Biochemist: A tyrosine on a loop of the target, an N-acetyltransferase domain-containing protein from Bacteroidota, sits against the VL of our antibody Fv. Each chain is numbered sequentially.

Target: MKEIPHEIRHNEKNMRFEVEEAGEVAHLEYRLYKGDMALMHTEVPSALEGKGVASALVKYAFAYAAAHHLPVMVYCPYVAAFIQRHPEYQAQVDTKNNRS

Starting Fv: VH: EVQLVESGGGLVQPGGSLRLSCAASGFTLSNYFMHWVRQATGKGLEWVSGININDETIYPDSVKGRFTISRENAKNSLYLQMNSLRAGDTAVYYCARAVADEKLSSYIMDVWGQGTTVTVSS VL: DIQMTQSPSTLSASVGDRVTITCRASQSIGKYLAWYQQKPGKAPKLLIYKASTLESGVPSRFSGSGSGTEFTLTISSLQPDDFATYYCKQDYFFWTFGQGTKVEIK

The predicted pose of the binder on its target:
């Protein structure tokens, strides 16, 4: 599969970052929770698989969170796996809201 | 054979502490999002703690600050340290394994242990 | 907190009946809902996830439907093995279970 640049759209109303290509929409959903950006669900249609879409969505979300001073809360299984492949993002994860 | 076995439940006075254990077999525990879920007698299920593959922990407000989930990879075991116990913490405590679904959209609790009983009573 | 409310709390039915259980979320949860079965003295067993996807090994008489705030578990023809308590669980943000629906023999 050939990787191409992805234009990411911030759908603020539905609290999602989105990629639309050829009539297919992939997204990463978030919630704002106690000062954090909680990254919740990543969904990629099969037609968009293997093109780096999910990774691009996660990178964009971390960049957005950093720019807005939002520590990240990792709910989403894809994001948890992404951090293992890209451990530099661990520094943005908020451990204070998940602990006493 | 994938299996989870809880232990460490018992009778404890209010304000006391207990440490629950969950031994995993048939899989490597550190590769999974792991949970504790409790059930009071004759009541529904309540999620009380989770730990993901990066050792990041999550708690609902009802137990935050009192309960601590952890794991010990060398023993393939999950733990729940429970402090400042209250009568409302009386329940059967299950550990549960979660797998990511095929599209990595959410976790699915696919394997549960048999439970261990915690009774908080004076 | 996302509250999950099941109805009915208790349901009496006979073998062969069609059984319907509903679950309502306090806010939209999309399709992020699972159904579990629990028999007395046993741990819960996953039946359905993503509102309508049947877990491997679960009989086809079980089906799920719904999205947003309203969800339904249906057992098309109740069998003796199906007398149990059923729980919905939201997977949208954190994990919250409904209070349960007990299906009893009539």
């Amino acid at each position: 599969m050939k990787e191409i640049p992805h234009e990411i759209r911030h759908n603020e109303k539905n609290m999602r970052f989105e990629v639309e290509e050829a009539g297919e929409v992939a997204h990463l959903e978030y919630r704002l929770y106690k000062g954090d950006m909680a990254l919740m669900h990543t969904e990629v249609p099969s037609a968009l698989e293997g093109k780096g879409v999910a990774s691009a969505l996660v990178k964009y979300a971390f960049a957005y969170a950093a720019a807005h001073h939002l520590p990240v809360m990792v709910y989403c299984p894809y994001v948890a796996a992404f951090i293992q492949r890209h451990p530099e993002y661990q520094a943005q994860v908020d451990t204070k809201n998940n602990r006493s | 054979e994938v299996q989870l076995v809880e232990s460490g439940g018992g009778l404890v006075q209010p304000g006391g502490s207990l440490r629950l254990s969950c031994a995993a077999s048939g899989f490597t525990l550190s590769n999974y999002f792991m949970h504790w879920v409790r059930q009071a007698t004759g009541k529904g299920l309540e999620w009380v703690s989770g730990i993901n593959i990066n050792d990041e922990t999550i708690y609902p407000d009802s137990v935050k600050g009192r309960f601590t989930i952890s794991r010990e990879n060398a023993k393939n075991s999950l733990y729940l340290q429970m402090n400042s116990l209250r009568a409302g913490d009386t329940a059967v405590y299950y550990c549960a394994r979660a797998v990511a679904d095929e599209k990595l959209s959410s976790y699915i609790m696919d394997v549960w242990g048999q439970g261990t009983t915690v009774t908080v009573s004076s | 907190d996302i509250q999950m409310t099941q109805s009915p709390s208790t349901l009496s039915a006979s073998v062969g009946d069609r059984v319907t259980i509903t679950c309502r979320a306090s806010q939209s949860i999309g399709k992020y809902l699972a159904w579990y079965q629990q028999k007395p003295g046993k741990a819960p067993k996953l039946l359905i996830y993503k509102a309508s996807t049947l877990e491997s090994g679960v009989p086809s008489r079980f089906s799920g439907s719904g999205s947003g705030t309203e969800f339904t578990l249906t057992i098309s023809s109740l069998q003796p093995d199906d007398f149990a308590t059923y729980y919905c669980k939201q997977d949208y943000f954190f994990w919250t279970f409904g209070q349960g629906t007990k299906v009893e023999i009539k």

How are mutants judged?

Structural biologist: Structures and outcomes alike come from computed models, not measurements. Each mutant is compared with the parent, the best design so far. Antibody residues carry VH or VL; the rest are the target's.

Biochemist: VH T57, in CDR-H2, grazes target N98. What does VH T57Y do?

Structural biologist: It is predicted to be tolerated, but the parent stays. The ring only brushes T95 and R99, apparently finding nowhere to settle.

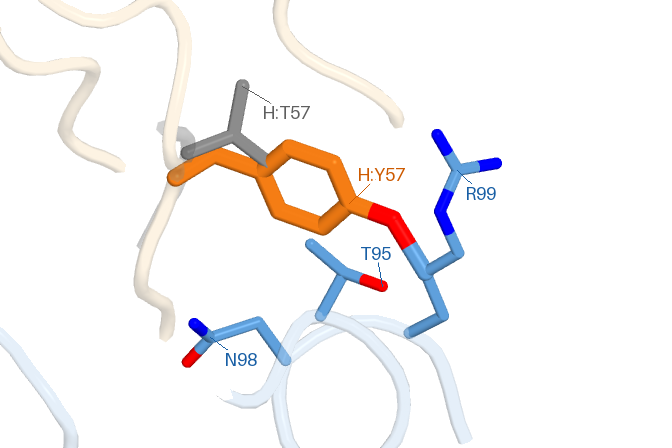
VH T57Y near target T95, N98 and R99, with the old side chain gray, the new orange and target residues blue. Each close-up shows one of several predicted models, with close polar atoms joined by dashes; a bond that most other predictions lack is treated as absent in the text.

Biochemist: VL F93, in CDR-L3, lies against target Y33, A38 and M40. And VL F93I?

Structural biologist: The modelled interface holds level. Isoleucine rests on R31 instead, and three VH polar contacts disappear; the contacts don't explain why this costs nothing.

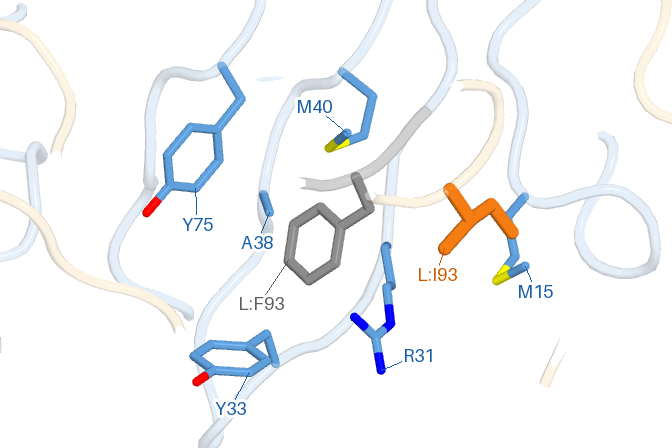
VL F93I with target R31, Y33, A38 and M40.

Biochemist: Suppose VL F93R joins VH S105E and VH Y107F in CDR-H3, where the serine hydrogen-bonds to target H41 and E43 and the tyrosine leans on P77.

Structural biologist: No net change is predicted. Phenylalanine spreads over Y75, C76 and P77, but glutamate approaches E43 and arginine approaches R31. Added packing may offset those like charges.

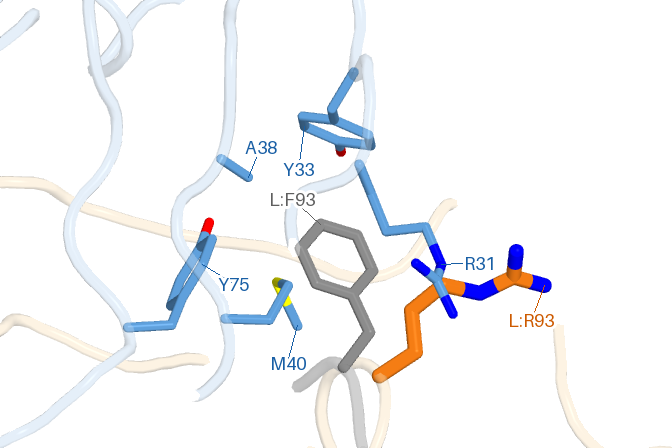
VL F93R with target R31, Y33 and M40.

Biochemist: What about VH N54D, VH E56Y and VL Y32S together? The asparagine contacts target A80 and I83; the glutamate V74, Q90 and V93; the CDR-L1 tyrosine H41 and E43.

Structural biologist: That mutant is predicted to bind worse, and it docks differently. The new tyrosine meets Y75 and P77, aspartate skims H41, and serine has no stable partner. No single mutation can be blamed.

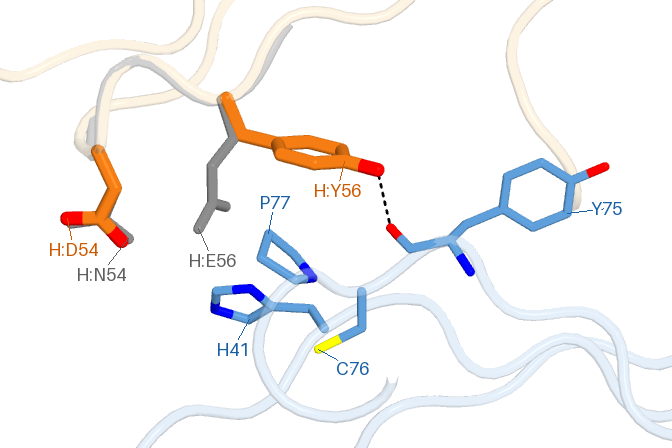
VH E56Y and VH N54D near target H41, Y75 and P77, with the parent superposed on the new pose.

Biochemist: VH I53, in CDR-H2, rests on the target helix at A80 and Q84. How does VH I53V fare?

Structural biologist: About like the parent, in the model. Valine hardly reaches either residue, suggesting this packing contributes little.

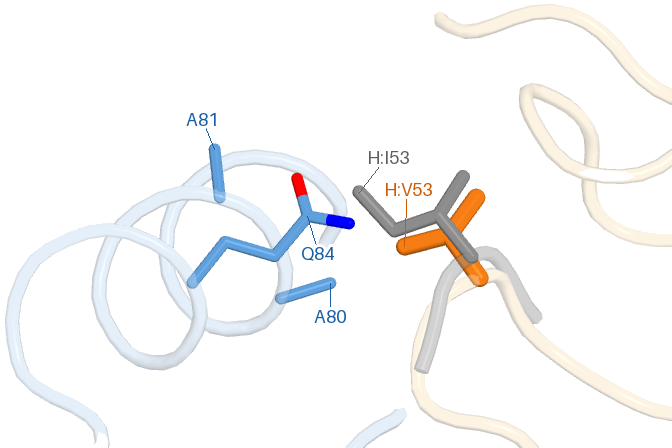
VH I53V beside target A80 and Q84.

Biochemist: In CDR-L3, the VL D91 backbone hydrogen-bonds to target Y75, that loop tyrosine. What follows from VL D91W?

Structural biologist: A predicted loss. The bond moves to H41, while VH Y59 loses N98 and VH K64 loses N97. The bulky indole may shift how the Fv sits.

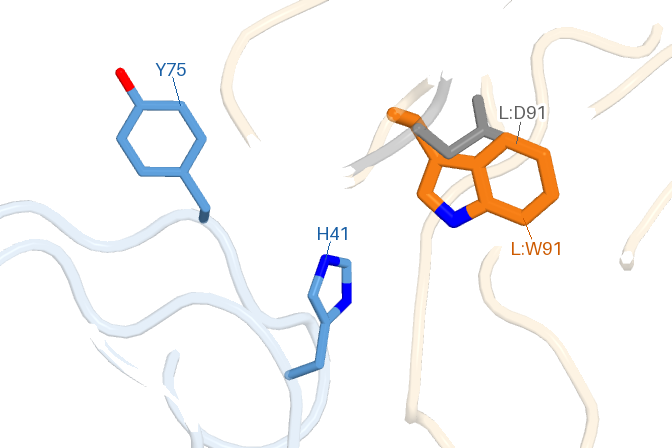
VL D91W with target H41 and Y75.

Biochemist: VH D55, in CDR-H2, has no lasting target contact. What if VH D55K reverses its charge?

Structural biologist: The prediction hardly moves. Lysine finds no partner either, so charge probably matters little here.

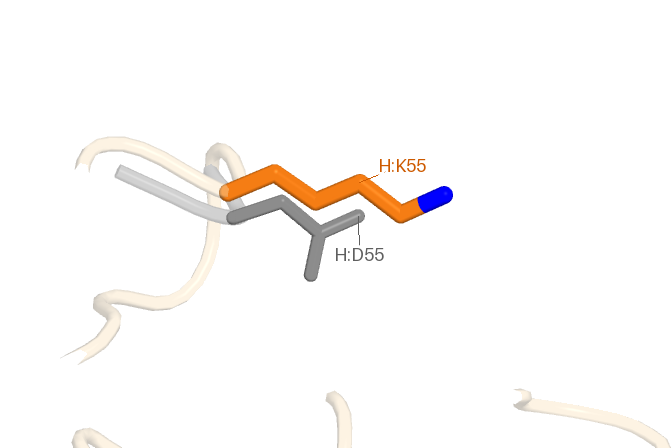
VH D55K, with no target residue close enough to draw.

Biochemist: VL Y32 lies on target H41 and hydrogen-bonds to E43. And VL Y32E?

Structural biologist: The modelled interface deteriorates sharply, and the Fv cannot be placed reliably. Losing the ring and putting negative charge near E43 are both plausible causes.

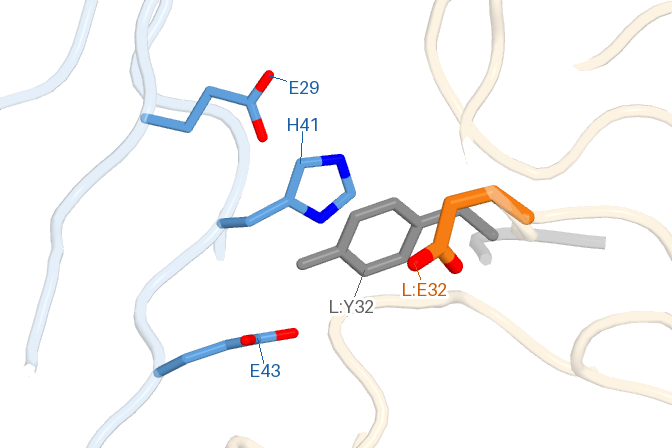
VL Y32E with target E29, H41 and E43.

Biochemist: Take VL Y32D with VH Y107F, over target P77, and VL F94G. In CDR-L3, VL F94 touches Y33 and M73, and its backbone bonds to Y75.

Structural biologist: A large predicted loss, with no dependable pose. By analogy with glutamate, the aspartate is suspect, though this mutant doesn't isolate it.

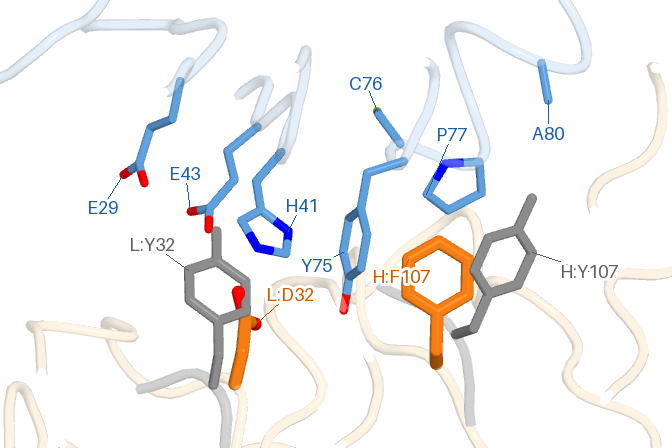
VH Y107F and VL Y32D near target H41, E43 and P77, with the mutant superposed on the parent's pose.

Biochemist: VH S106, in CDR-H3, just brushes target H41 and P77. What does VH S106M give?

Structural biologist: A predicted gain, so this becomes the parent. Methionine touches them just as lightly, but VH N52 gains a hydrogen bond to the V74 backbone, VH L104 reaches P77, and VH K64 meets S100. The benefit seems indirect, perhaps through loop positioning.

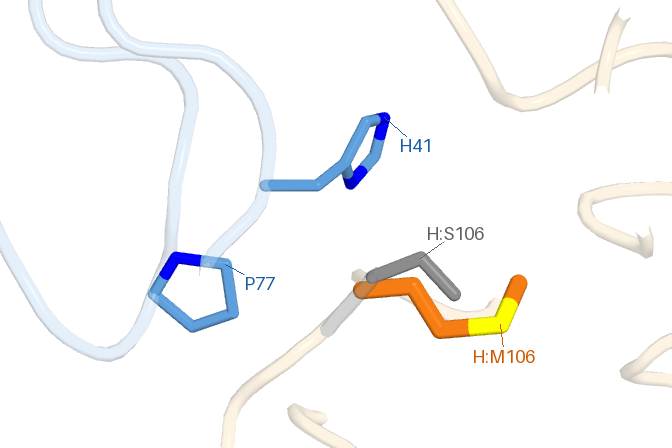
VH S106M with target H41 and P77.

Biochemist: In this parent, VH I58 of CDR-H2 sits against target N98. And VH I58F?

Structural biologist: The modelled interface improves, and the mutation is kept. The ring lies on M73 and Y75, whose sulfur and aromatic surfaces probably suit it better than a polar amide. VL K31 also forms a salt bridge with E43.

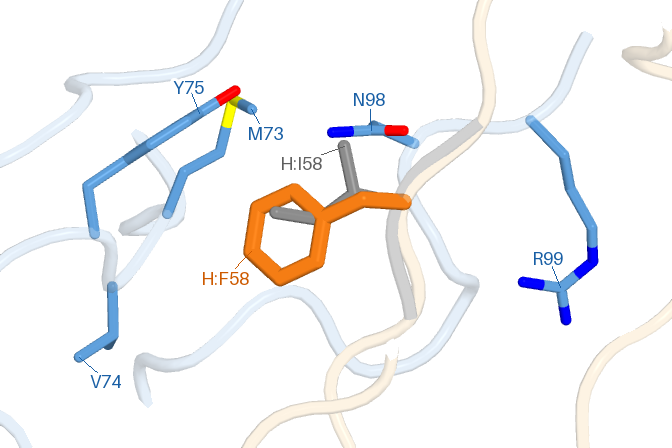
VH I58F with target M73, Y75 and N98.

Biochemist: Consider VH F33M, VH N54S and VH L104W. The CDR-H1 phenylalanine grazes target V74, the asparagine bonds to A80 and Q90, and the CDR-H3 leucine covers P77 and Y78.

Structural biologist: Together they are predicted to be severely damaging. The Fv adopts another pose, where none of the new residues holds a contact. Their separate effects are unresolved.

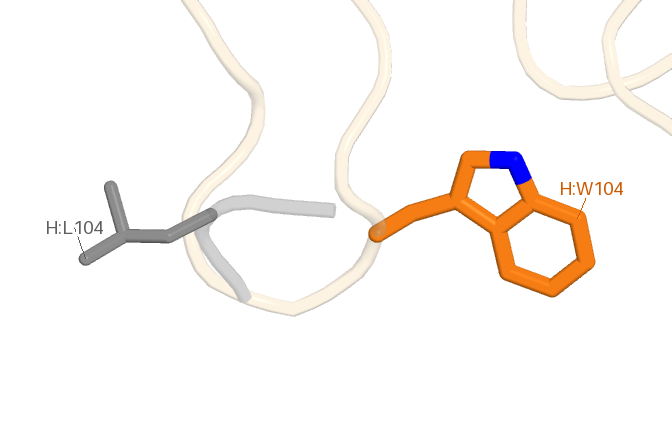
VH L104W, with the parent superposed on the new pose and no target residue close enough to draw.

Biochemist: VH D55 now skims target T95. What about VH D55T?

Structural biologist: It is predicted to be neutral. Threonine makes no persistent contact, as with lysine, which fits a peripheral position.

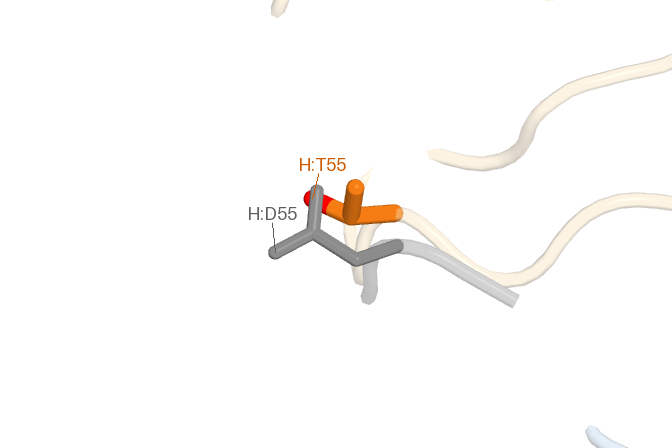
VH D55T, with no target residue near enough to show.

Biochemist: Besides covering target P77 and Y78, VH L104 bonds to Y78 backbone to backbone. What happens with VH L104G?

Structural biologist: Predicted binding is much the same. The packing goes, as does the VL K31 salt bridge, but the backbone bond survives and may be what counts.

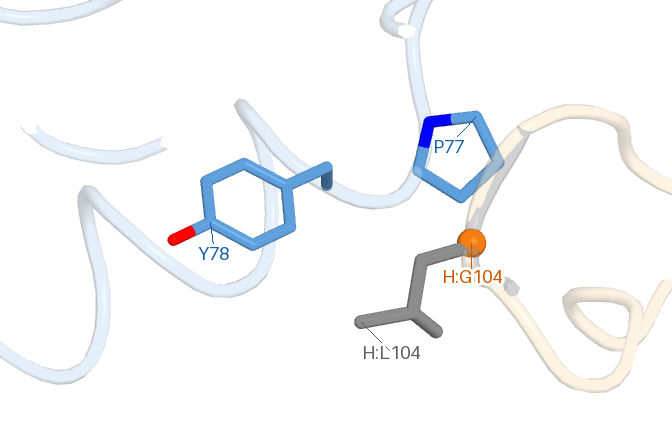
VH L104G with target P77 and Y78.

Biochemist: And VH L104F, replacing that same leucine?

Structural biologist: It is predicted to be tolerated, so leucine stays. The ring keeps those contacts and adds A81 without benefit, again pointing to the backbone.

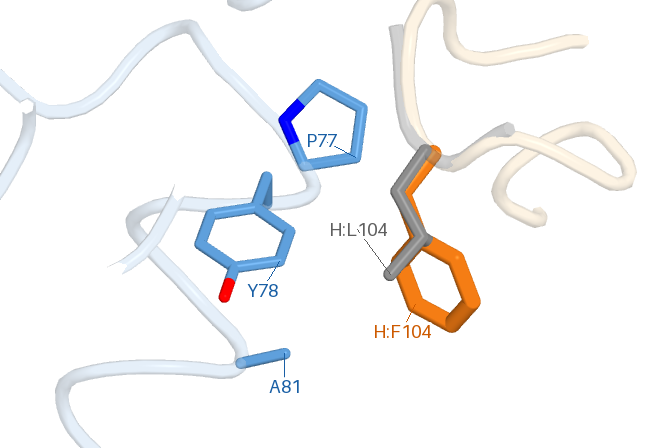
VH L104F with target P77, Y78 and A81.

Biochemist: What of VH E56Q, VL D91S and VL F94G? The glutamate now touches target M73 and V93 and bonds to the V74 backbone, close to D36. The aspartate's backbone bonds to H41, and the phenylalanine lies on Y33 and Y75.

Structural biologist: This mutant is predicted to bind better and becomes the parent. Glutamine hydrogen-bonds to the backbones of V72, V74 and D94, nestling against M73, V93, D94 and N98. Serine keeps the H41 bond, glycine merely grazes Y75, and the VL K31 salt bridge is lost. A neutral amide plausibly relieves repulsion from D36 while donating hydrogen bonds, but the gain belongs to the trio.

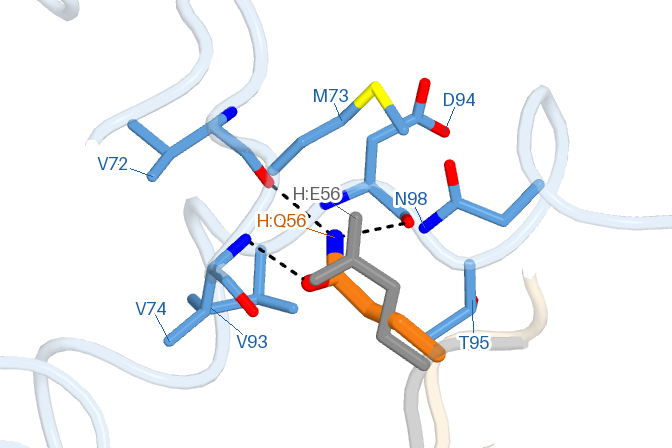
VH E56Q with target V72, M73, V74 and D94.

Biochemist: Which design is best overall?

Structural biologist: That one, carrying VH E56Q, VH I58F, VH S106M, VL D91S and VL F94G. It is predicted to bind far better than the start, with a confidently modelled interface.

Final Fv: VH: EVQLVESGGGLVQPGGSLRLSCAASGFTLSNYFMHWVRQATGKGLEWVSGININDQTFYPDSVKGRFTISRENAKNSLYLQMNSLRAGDTAVYYCARAVADEKLSMYIMDVWGQGTTVTVSS VL: DIQMTQSPSTLSASVGDRVTITCRASQSIGKYLAWYQQKPGKAPKLLIYKASTLESGVPSRFSGSGSGTEFTLTISSLQPDDFATYYCKQSYFGWTFGQGTKVEIK

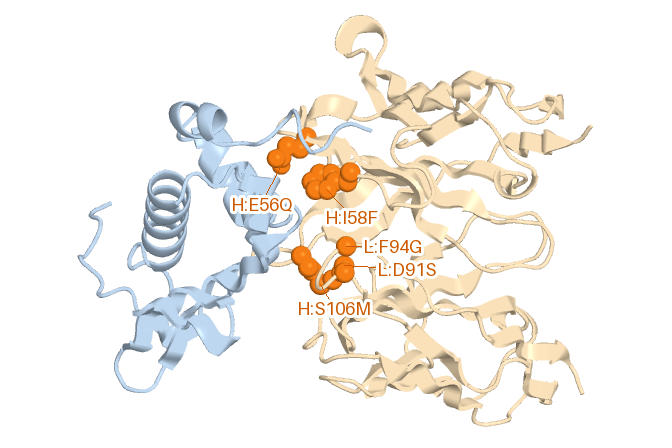
The final complex, with the target pale blue, the binder pale orange and side chains that differ from the start as orange spheres.

Biochemist: So what does this target want?

Structural biologist: Around target M73 and Y75, the predictions favor an aromatic ring at VH 58 and, judging from a combined mutant, a neutral amide at VH 56 alongside small residues at VL 91 and VL 94. At H41 and E43 they favor tyrosine at VL 32, offering both ring and hydroxyl. VL Y92, never varied, ties in E29, R31 and M40. Near P77 and Y78 they favor methionine at VH 106, while VH 104 keeps its backbone bond with glycine, leucine or phenylalanine.

They argue against acidic residues at VL 32 and tryptophan at VL 91. Both combinations replacing VH N54 change the pose and lose predicted binding, so that position warrants caution, though its own role is unproven.